Nanobody design against a Caulobacteraceae 3D domain-containing protein

The target was a 3D domain-containing protein from Caulobacteraceae. Its site comprised several strands bearing hydrophobic side chains, together with neighbouring loops and charged residues. All structures and binding outcomes described here were computed, and none was measured.

Target sequence: MAPLAAAEAREPEWRMRATLYHQGGGGAGPRDSLGCPPVAMRTAATDRNVAPRRSIIFIRETVGIRMPDGSLHDGVWYVSDTGPAIRGQRIDLFTGMGRSSMDPIMHLNTDHLSVVRLGTFEGCPPRD

Starting nanobody: EVQLVESGGGLVQAGGSLRLSCVASGITISKRTMAWYRQPPGNERDWVATIVLEHQIYADSVKGRFTVSRDNAKNTLYLQMNSLEPEDTATYYCWDRDDNIWGQGTLVTVSS

Modelled complex:
């Protein structure tokens, strides 16, 4: 069984420019493009022709970012959303409720992030 | 209904090894996203390792020393910890990401 670090050296990796979105006037409604409630620091929006909906992805630069519950992020996100401006090698990261939800991850806004597809999930992203 | 019960913690000398177990009930873990986190004394909960589908993901501080795995027949998640350092001292928690269920934790103390 190979560790993911070794697997990452062998797997294709995208470089996606990241932006952020949130509920409460920040681009997110109560349901994402699959009809799922968005999950803070877990739901992502992509161009579906690049990373299809229901992709499980690992975003290396998000490892260690502080989660709302005080724990640290493991880098795992769930592609459940789309957006009219989210095209090509671009990813939009859902941060939660209100503008302040972006604060822990703001340093990655407009950066190009390392994204690896791990597989697929069924239904909706797991809730917190 | 769903419970996660960690065990295997204890006092160990630096350089030693421990294997933590997390026995699940009320769910079948074989395809779930599961993780280990740890909370060092006086600190916030840190991510250690995640198992998602066939992939294992590790925090940089434990890569090469720790291995996460699961035994589907025993419905048990493991964390094999080798080359332990005093900085690994923490309460270790098992987490079921899919149902957002945490165990109660098992204390690991690494003495120098």
């Amino acid at each position: 069984m190979a560790p993911l670090a070794a697997a990452e050296a062998r797997e294709p990796e995208w470089r996606m420019r990241a932006t952020l979105y949130h509920q409460g006037g920040g681009g997110a409604g109560p349901r994402d493009s699959l009809g799922c409630p968005p999950v803070a620091m877990r739901t992502a929006a992509t161009d579906r022709n690049v990373a299809p909906r229901r992709s499980i992805i690992f975003i290396r630069e998000t490892v260690g970012i502080r989660m709302p519950d005080g724990s640290l992020h493991d880098g795992v996100w769930y592609v459940s959303d789309t957006g009219p401006a989210i095209r090509g090698q671009r990813i939009d990261l859902f941060t939660g409720m209100g503008r302040s939800s972006m604060d822990p991850i703001m340093h990655l806004n407009t950066d190009h992030l390392s994204v690896v597809r791990l597989g697929t999930f069924e239904g909706c992203p797991p809730r917190d | 209904e769903v419970q996660l019960v960690e065990s295997g913690g204890g006092l160990v000398q630096a350089g030693g090894s421990l294997r933590l177990s997390c026995v699940a009930s009320g769910i079948t873990i074989s395809k779930r996203t599961m993780a280990w986190y740890r909370q060092p004394p006086g600190n916030e909960r840190d991510w250690v390792a995640t198992i998602v589908l066939e992939h294992q993901i590790y925090a940089d501080s434990v890569k090469g020393r720790f291995t996460v795995s699961r035994d589907n027949a025993k419905n048990t998640l493991y964390l094999q910890m080798n080359s332990l350092e005093p900085e690994d001292t923490a309460t270790y928690y098992c987490w079921d990401r899919d149902d957002n269920i945490w165990g109660q934790g098992t204390l690991v103390t690494v003495s120098s």

Numbering is sequential along each chain, not by an antibody scheme. Substitutions were made in the binder, each time on the best design so far, called the template.

At the start, the binder's CDR2 lay against target Ile56, Phe58 and Leu118, while CDR3 met the target's C-terminal tail. Framework Trp47 and CDR2 Thr50 both contacted target Asp74.

The first design combined p.Leu53Asn and p.His55Asn in CDR2 with p.Asn100Tyr in CDR3, and was predicted to bind far better. Position 53 exchanged packing against target Ile56 and Gly119 for a hydrogen bond to the Leu118 backbone. Position 55 gave up its own bond to that backbone and bonded to target Arg10, while position 100 moved from target Asp128 to Pro126 and Arg127. The pose shifted, with framework Asp46 taking over bonds to target Arg66 and Leu72. No single substitution could be credited, and all three entered the template.

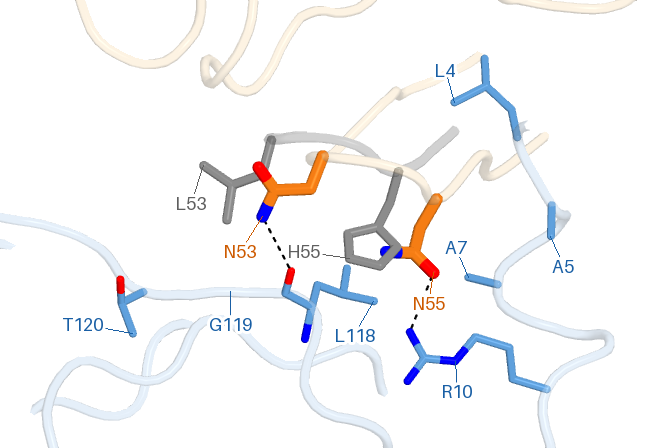
Substitutions p.His55Asn and p.Leu53Asn near target Arg10 and Leu118, with old side chains gray, new ones orange and target residues blue. The close-ups each come from a single predicted structure, whose polar contacts are dashed; the text goes by what most predictions agree on, which may be fewer bonds.

In CDR2, p.Ile57Leu was predicted to be very harmful. Isoleucine had rested against target Phe58, and its isomer left the binder without a reliable pose. Since both are hydrophobic, side-chain shape probably mattered.

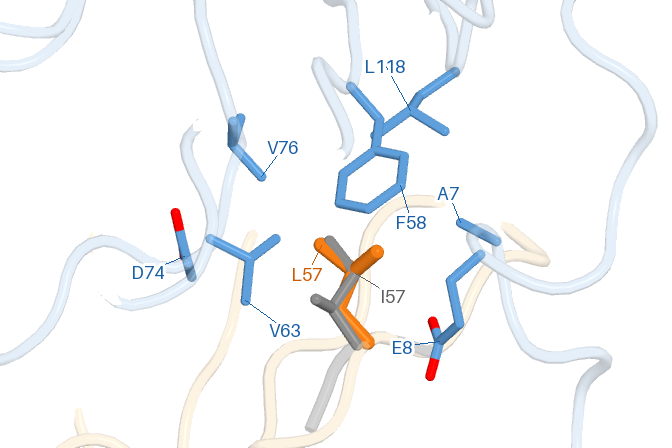
Substitution p.Ile57Leu near target Ala7 and Phe58.

The CDR2 substitution p.Val52Leu underperformed badly in silico. Valine had packed against target Ile56 and Leu118, whereas the leucine design could not be placed with confidence. This hydrophobic patch may have lacked room for a longer side chain.

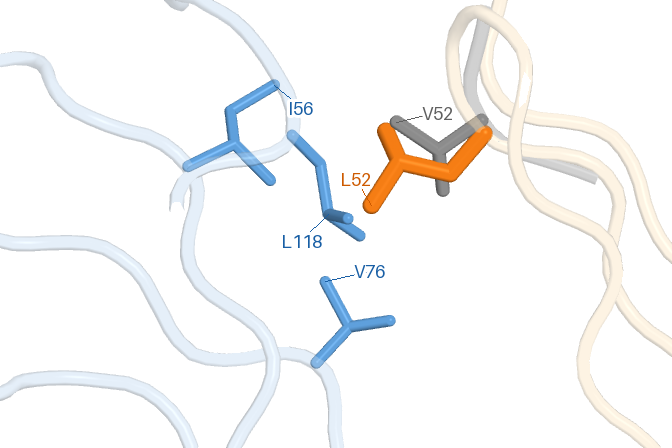
Substitution p.Val52Leu, overlaid on the template pose, near target Ile56 and Leu118.

A design with p.Glu54Trp in CDR2 was far inferior by the score. Glutamate had touched target Leu4 and made a main-chain hydrogen bond with Ala5. No dependable complex emerged with tryptophan, whose bulk may have disturbed that backbone pairing.

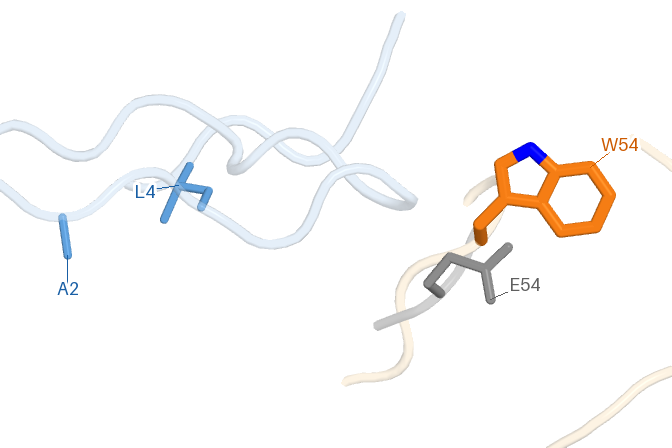
Substitution p.Glu54Trp beside target Ala2 and Leu4.

At the neighbouring position, p.Asn55Gln was expected to hurt greatly. Asparagine had hydrogen-bonded to target Arg10 while lying against Leu118. Glutamine retains the amide but gave no trustworthy pose, suggesting that its extra methylene misplaced the group.

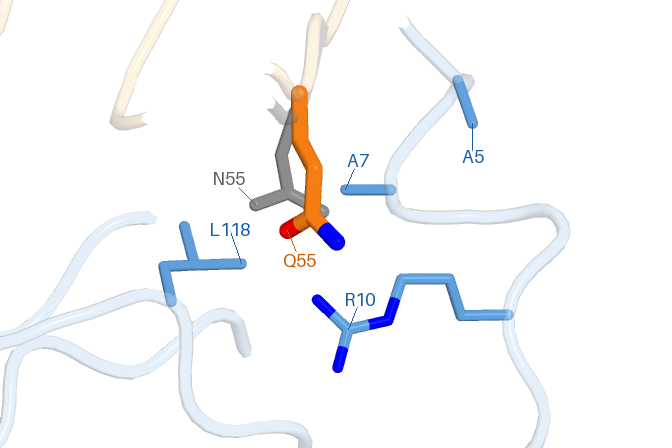
Substitution p.Asn55Gln, overlaid on the template pose, near target Arg10 and Leu118.

With p.Glu54Tyr, the nanobody was predicted to bind much worse. Its placement became uncertain, so the former contacts with target Leu4 and Ala5 could not be followed. As with tryptophan, a ring seemed poorly suited to this backbone pairing.

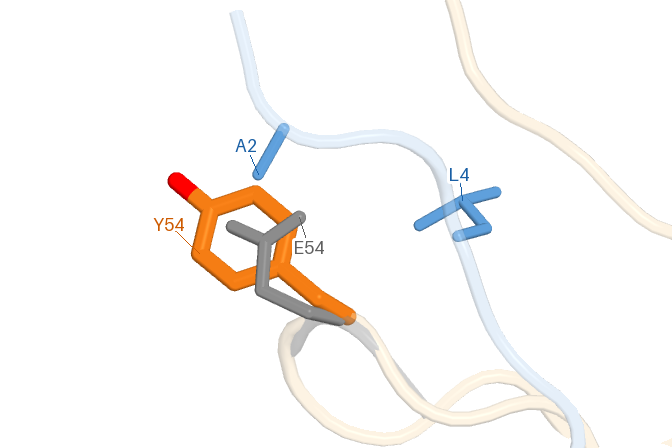
Substitution p.Glu54Tyr, overlaid on the template pose, beside target Ala2 and Leu4.

Also in CDR2, p.Gln56Thr was predicted to be strongly harmful. Glutamine had packed against target Leu4 and Ala5, its main chain bonding to those of Ala5 and Ala7. Threonine yielded no convincing complex, perhaps because it is shorter and branches right beside the paired backbone.

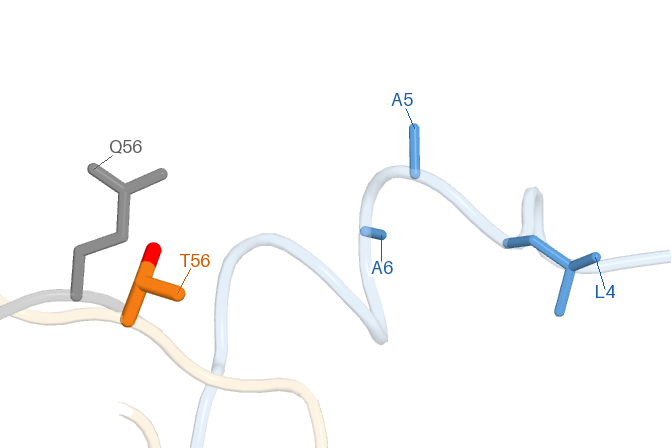
Substitution p.Gln56Thr alongside target Leu4, Ala5 and Ala6.

The CDR3 substitution p.Tyr100Ser underperformed in silico. Tyrosine had covered target Pro126 and Arg127 and bonded to the Arg127 backbone, whereas serine touched only Asp128. The pose shifted, and the framework bonds to target Arg66 and Leu72 passed from binder Asp46 to Glu44, Tyr37 and Arg45. Serine probably offered the tail too little surface.

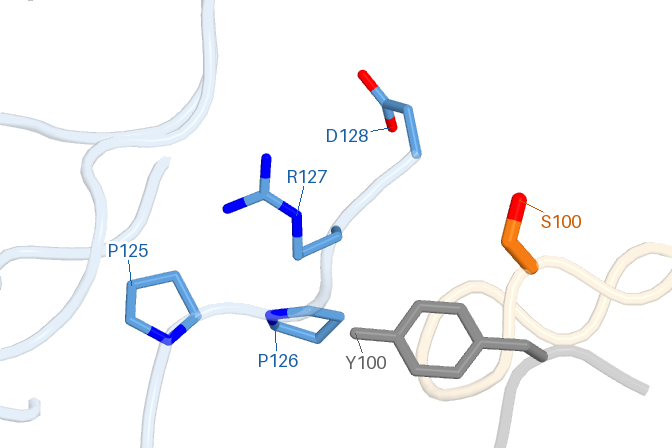
Substitution p.Tyr100Ser near target Pro126, Arg127 and Asp128.

At the same position, p.Tyr100Val was far inferior by the score. No reliable pose remained to compare with tyrosine's contacts on the target's tail. Hydrophobicity alone appeared insufficient in a short, branched side chain.

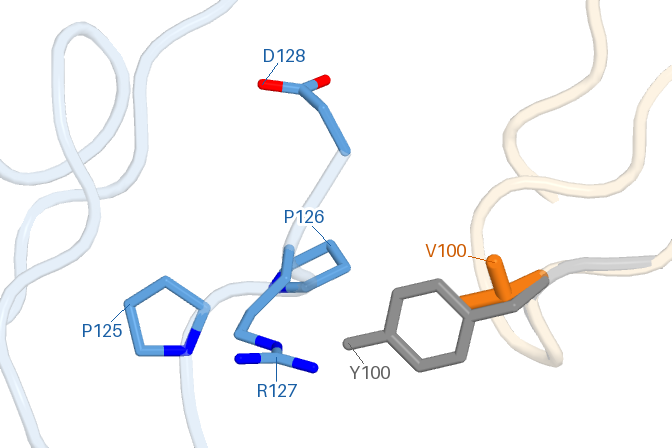
Substitution p.Tyr100Val, overlaid on the template pose, near target Pro126 and Arg127.

Elsewhere in CDR3, p.Arg97Gly was expected to hurt severely. Despite lying near the like charge of target Arg42, arginine had formed a salt bridge with Asp74, bonded to Tyr78 and packed against Pro126. Glycine can supply none of these side-chain interactions, which may explain why the pose became uncertain.

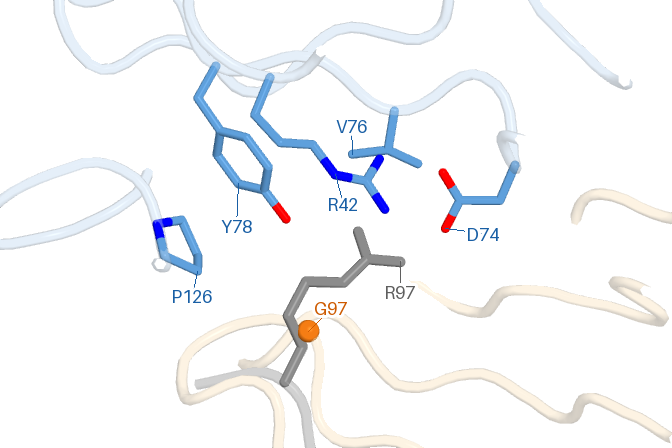
Substitution p.Arg97Gly among target Arg42, Asp74 and Tyr78.

A design combining p.Ile51Met, p.Asn55Met and p.Arg97Val was predicted to bind far worse. The replaced residues had contacted target Leu4, Arg10 and Asp74, respectively, and the new design had no dependable placement. Losing polar bonds at 55 and 97 was a plausible cause, but the three effects could not be separated.

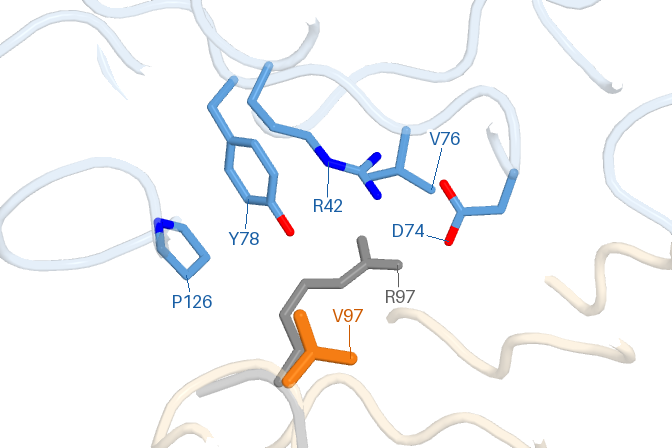
Substitution p.Arg97Val, overlaid on the template pose, near target Asp74 and Tyr78.

The CDR2 substitution p.Asn55Tyr outperformed the template in silico. Tyrosine kept the hydrogen bond to target Arg10 and the contact with Leu118, and added packing against Ala5, Ala7 and Arg10. Unlike flexible glutamine, its rigid ring probably filled this space while holding a polar group in position. It was carried forward.

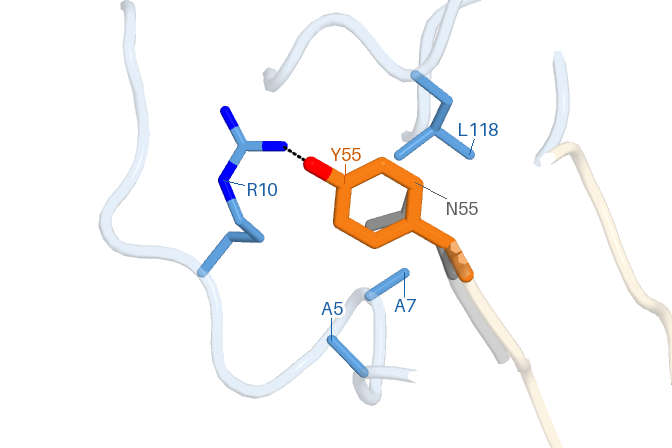
Substitution p.Asn55Tyr among target Ala5, Ala7, Arg10 and Leu118.

One residue along, p.Gln56Leu was predicted to be helpful. Leucine preserved the packing against target Leu4 and the main-chain bonds with Ala5 and Ala7. Binder Val52 gained contact with target Val76, and binder Arg70 with target Leu4, while binder Asp46 stopped packing against target Leu72. A nonpolar side chain that branches farther out than threonine plausibly suited Leu4 without crowding the backbone. This design became the template.

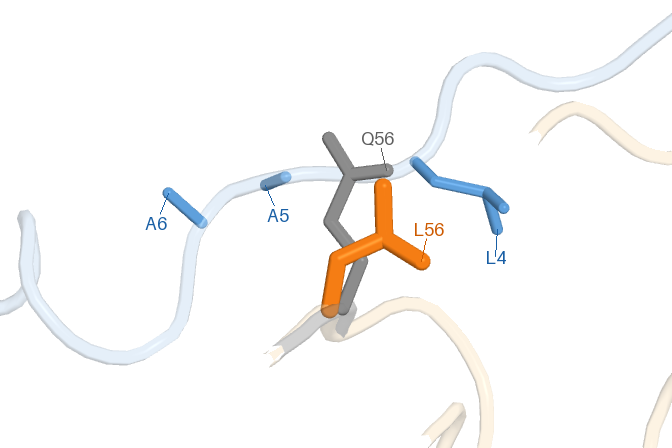
Substitution p.Gln56Leu alongside target Leu4, Ala5 and Ala6.

On that template, p.Glu54Ile was greatly inferior by the score. The main-chain bond to target Ala5 disappeared, isoleucine only grazed target Leu4, and binder Arg70 lost its Leu4 contact. Together with the aromatic substitutions, this suggested that bulky hydrophobic residues at 54 upset the backbone pairing.

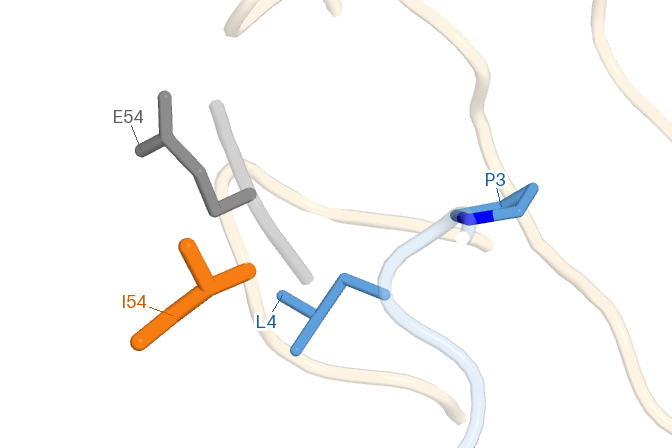
Substitution p.Glu54Ile beside target Pro3 and Leu4.

With p.Tyr55Arg, the design was predicted to bind much worse. Arginine found no consistent partner, where tyrosine had engaged target Ala5, Ala7, Arg10 and Leu118. The pose shifted, costing framework contacts with target Arg66 and Leu72. Loss of the ring and repulsion from target Arg10 may both have contributed.

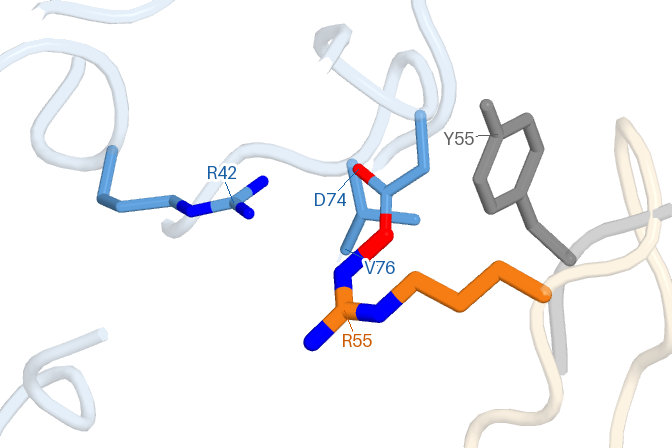
Substitution p.Tyr55Arg, with the old binder overlaid on the new pose, and target Arg42, Asp74 and Val76.

In CDR3, p.Tyr100Lys was predicted to be harmless, leaving the outcome about level. In this template, tyrosine packed against target Arg127 and Asp128 and bonded to the Asp128 backbone. Lysine kept that bond and the Arg127 contact, suggesting that reach mattered more than aromaticity. The template retained tyrosine.

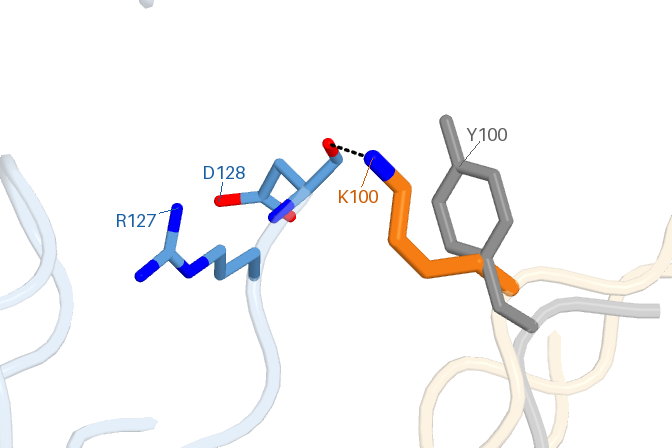
Substitution p.Tyr100Lys beside target Arg127 and Asp128.

The substitution p.Arg97His underperformed by a wide margin in silico. Histidine hydrogen-bonded to target Asp74 and Tyr78 and packed against Asp74 and Val76, but lacked arginine's salt bridge and Pro126 contact. Binder Val52 also lost target Val76, and binder Trp95 lost target Asp128. Arginine's charge and length were probably both useful.

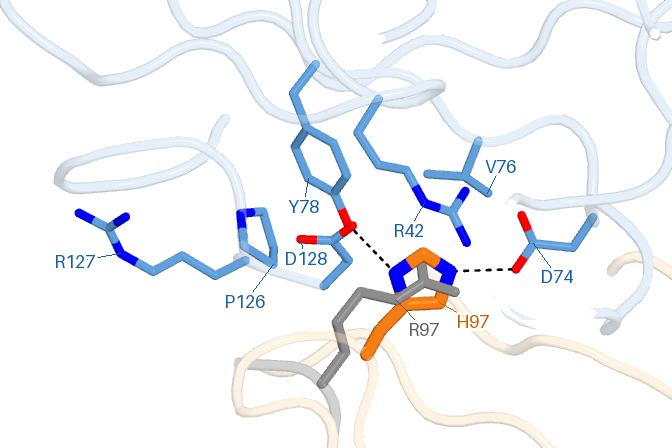
Substitution p.Arg97His among target Asp74, Val76 and Tyr78.

In CDR2, p.Asn53His was expected to hurt substantially. Asparagine had bonded to the backbone of target Leu118, and histidine gave no credible pose. The larger ring may have been unable to reproduce that bond's geometry.

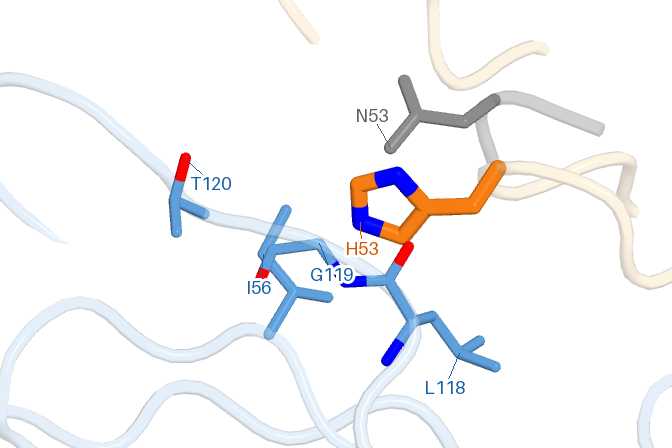
Substitution p.Asn53His, overlaid on the template pose, near target Leu118 and Gly119.

The best design overall carried p.Leu53Asn, p.His55Tyr, p.Gln56Leu and p.Asn100Tyr. It was predicted to bind far better than the starting nanobody, with a confidently modelled interface.

Final sequence: EVQLVESGGGLVQAGGSLRLSCVASGITISKRTMAWYRQPPGNERDWVATIVNEYLIYADSVKGRFTVSRDNAKNTLYLQMNSLEPEDTATYYCWDRDDYIWGQGTLVTVSS

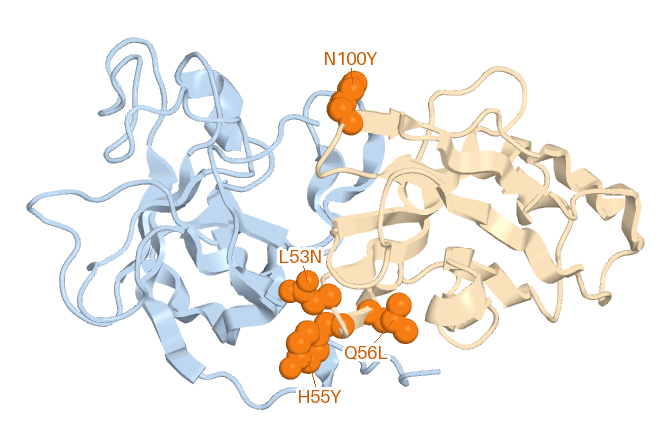
The final complex, with the target pale blue, the binder pale orange and side chains differing from the start as orange spheres.

The predictions favored a closely fitted CDR2 whose backbone at 54 and 56 paired with target Ala5 and Ala7. Glutamate was preferred at 54, and leucine at 56 against target Leu4. Between them, an aromatic ring with a polar tip, Tyr55, suited target Arg10 and Leu118. The compact, beta-branched Val52 and Ile57 covered the target's hydrophobic strands, and the small amide of Asn53 bonded to its backbone.

Outside CDR2, the predictions favored arginine at 97 facing target Asp74, and a long side chain capable of hydrogen bonding, tyrosine or lysine, at 100. Binder Asp46, Trp47 and Thr50 also lay in the interface but were never varied. The substitutions to avoid were leucine at 52 or 57, histidine at 53, bulky hydrophobic residues at 54, glutamine or arginine at 55, threonine at 56, glycine or histidine at 97, and short side chains at 100.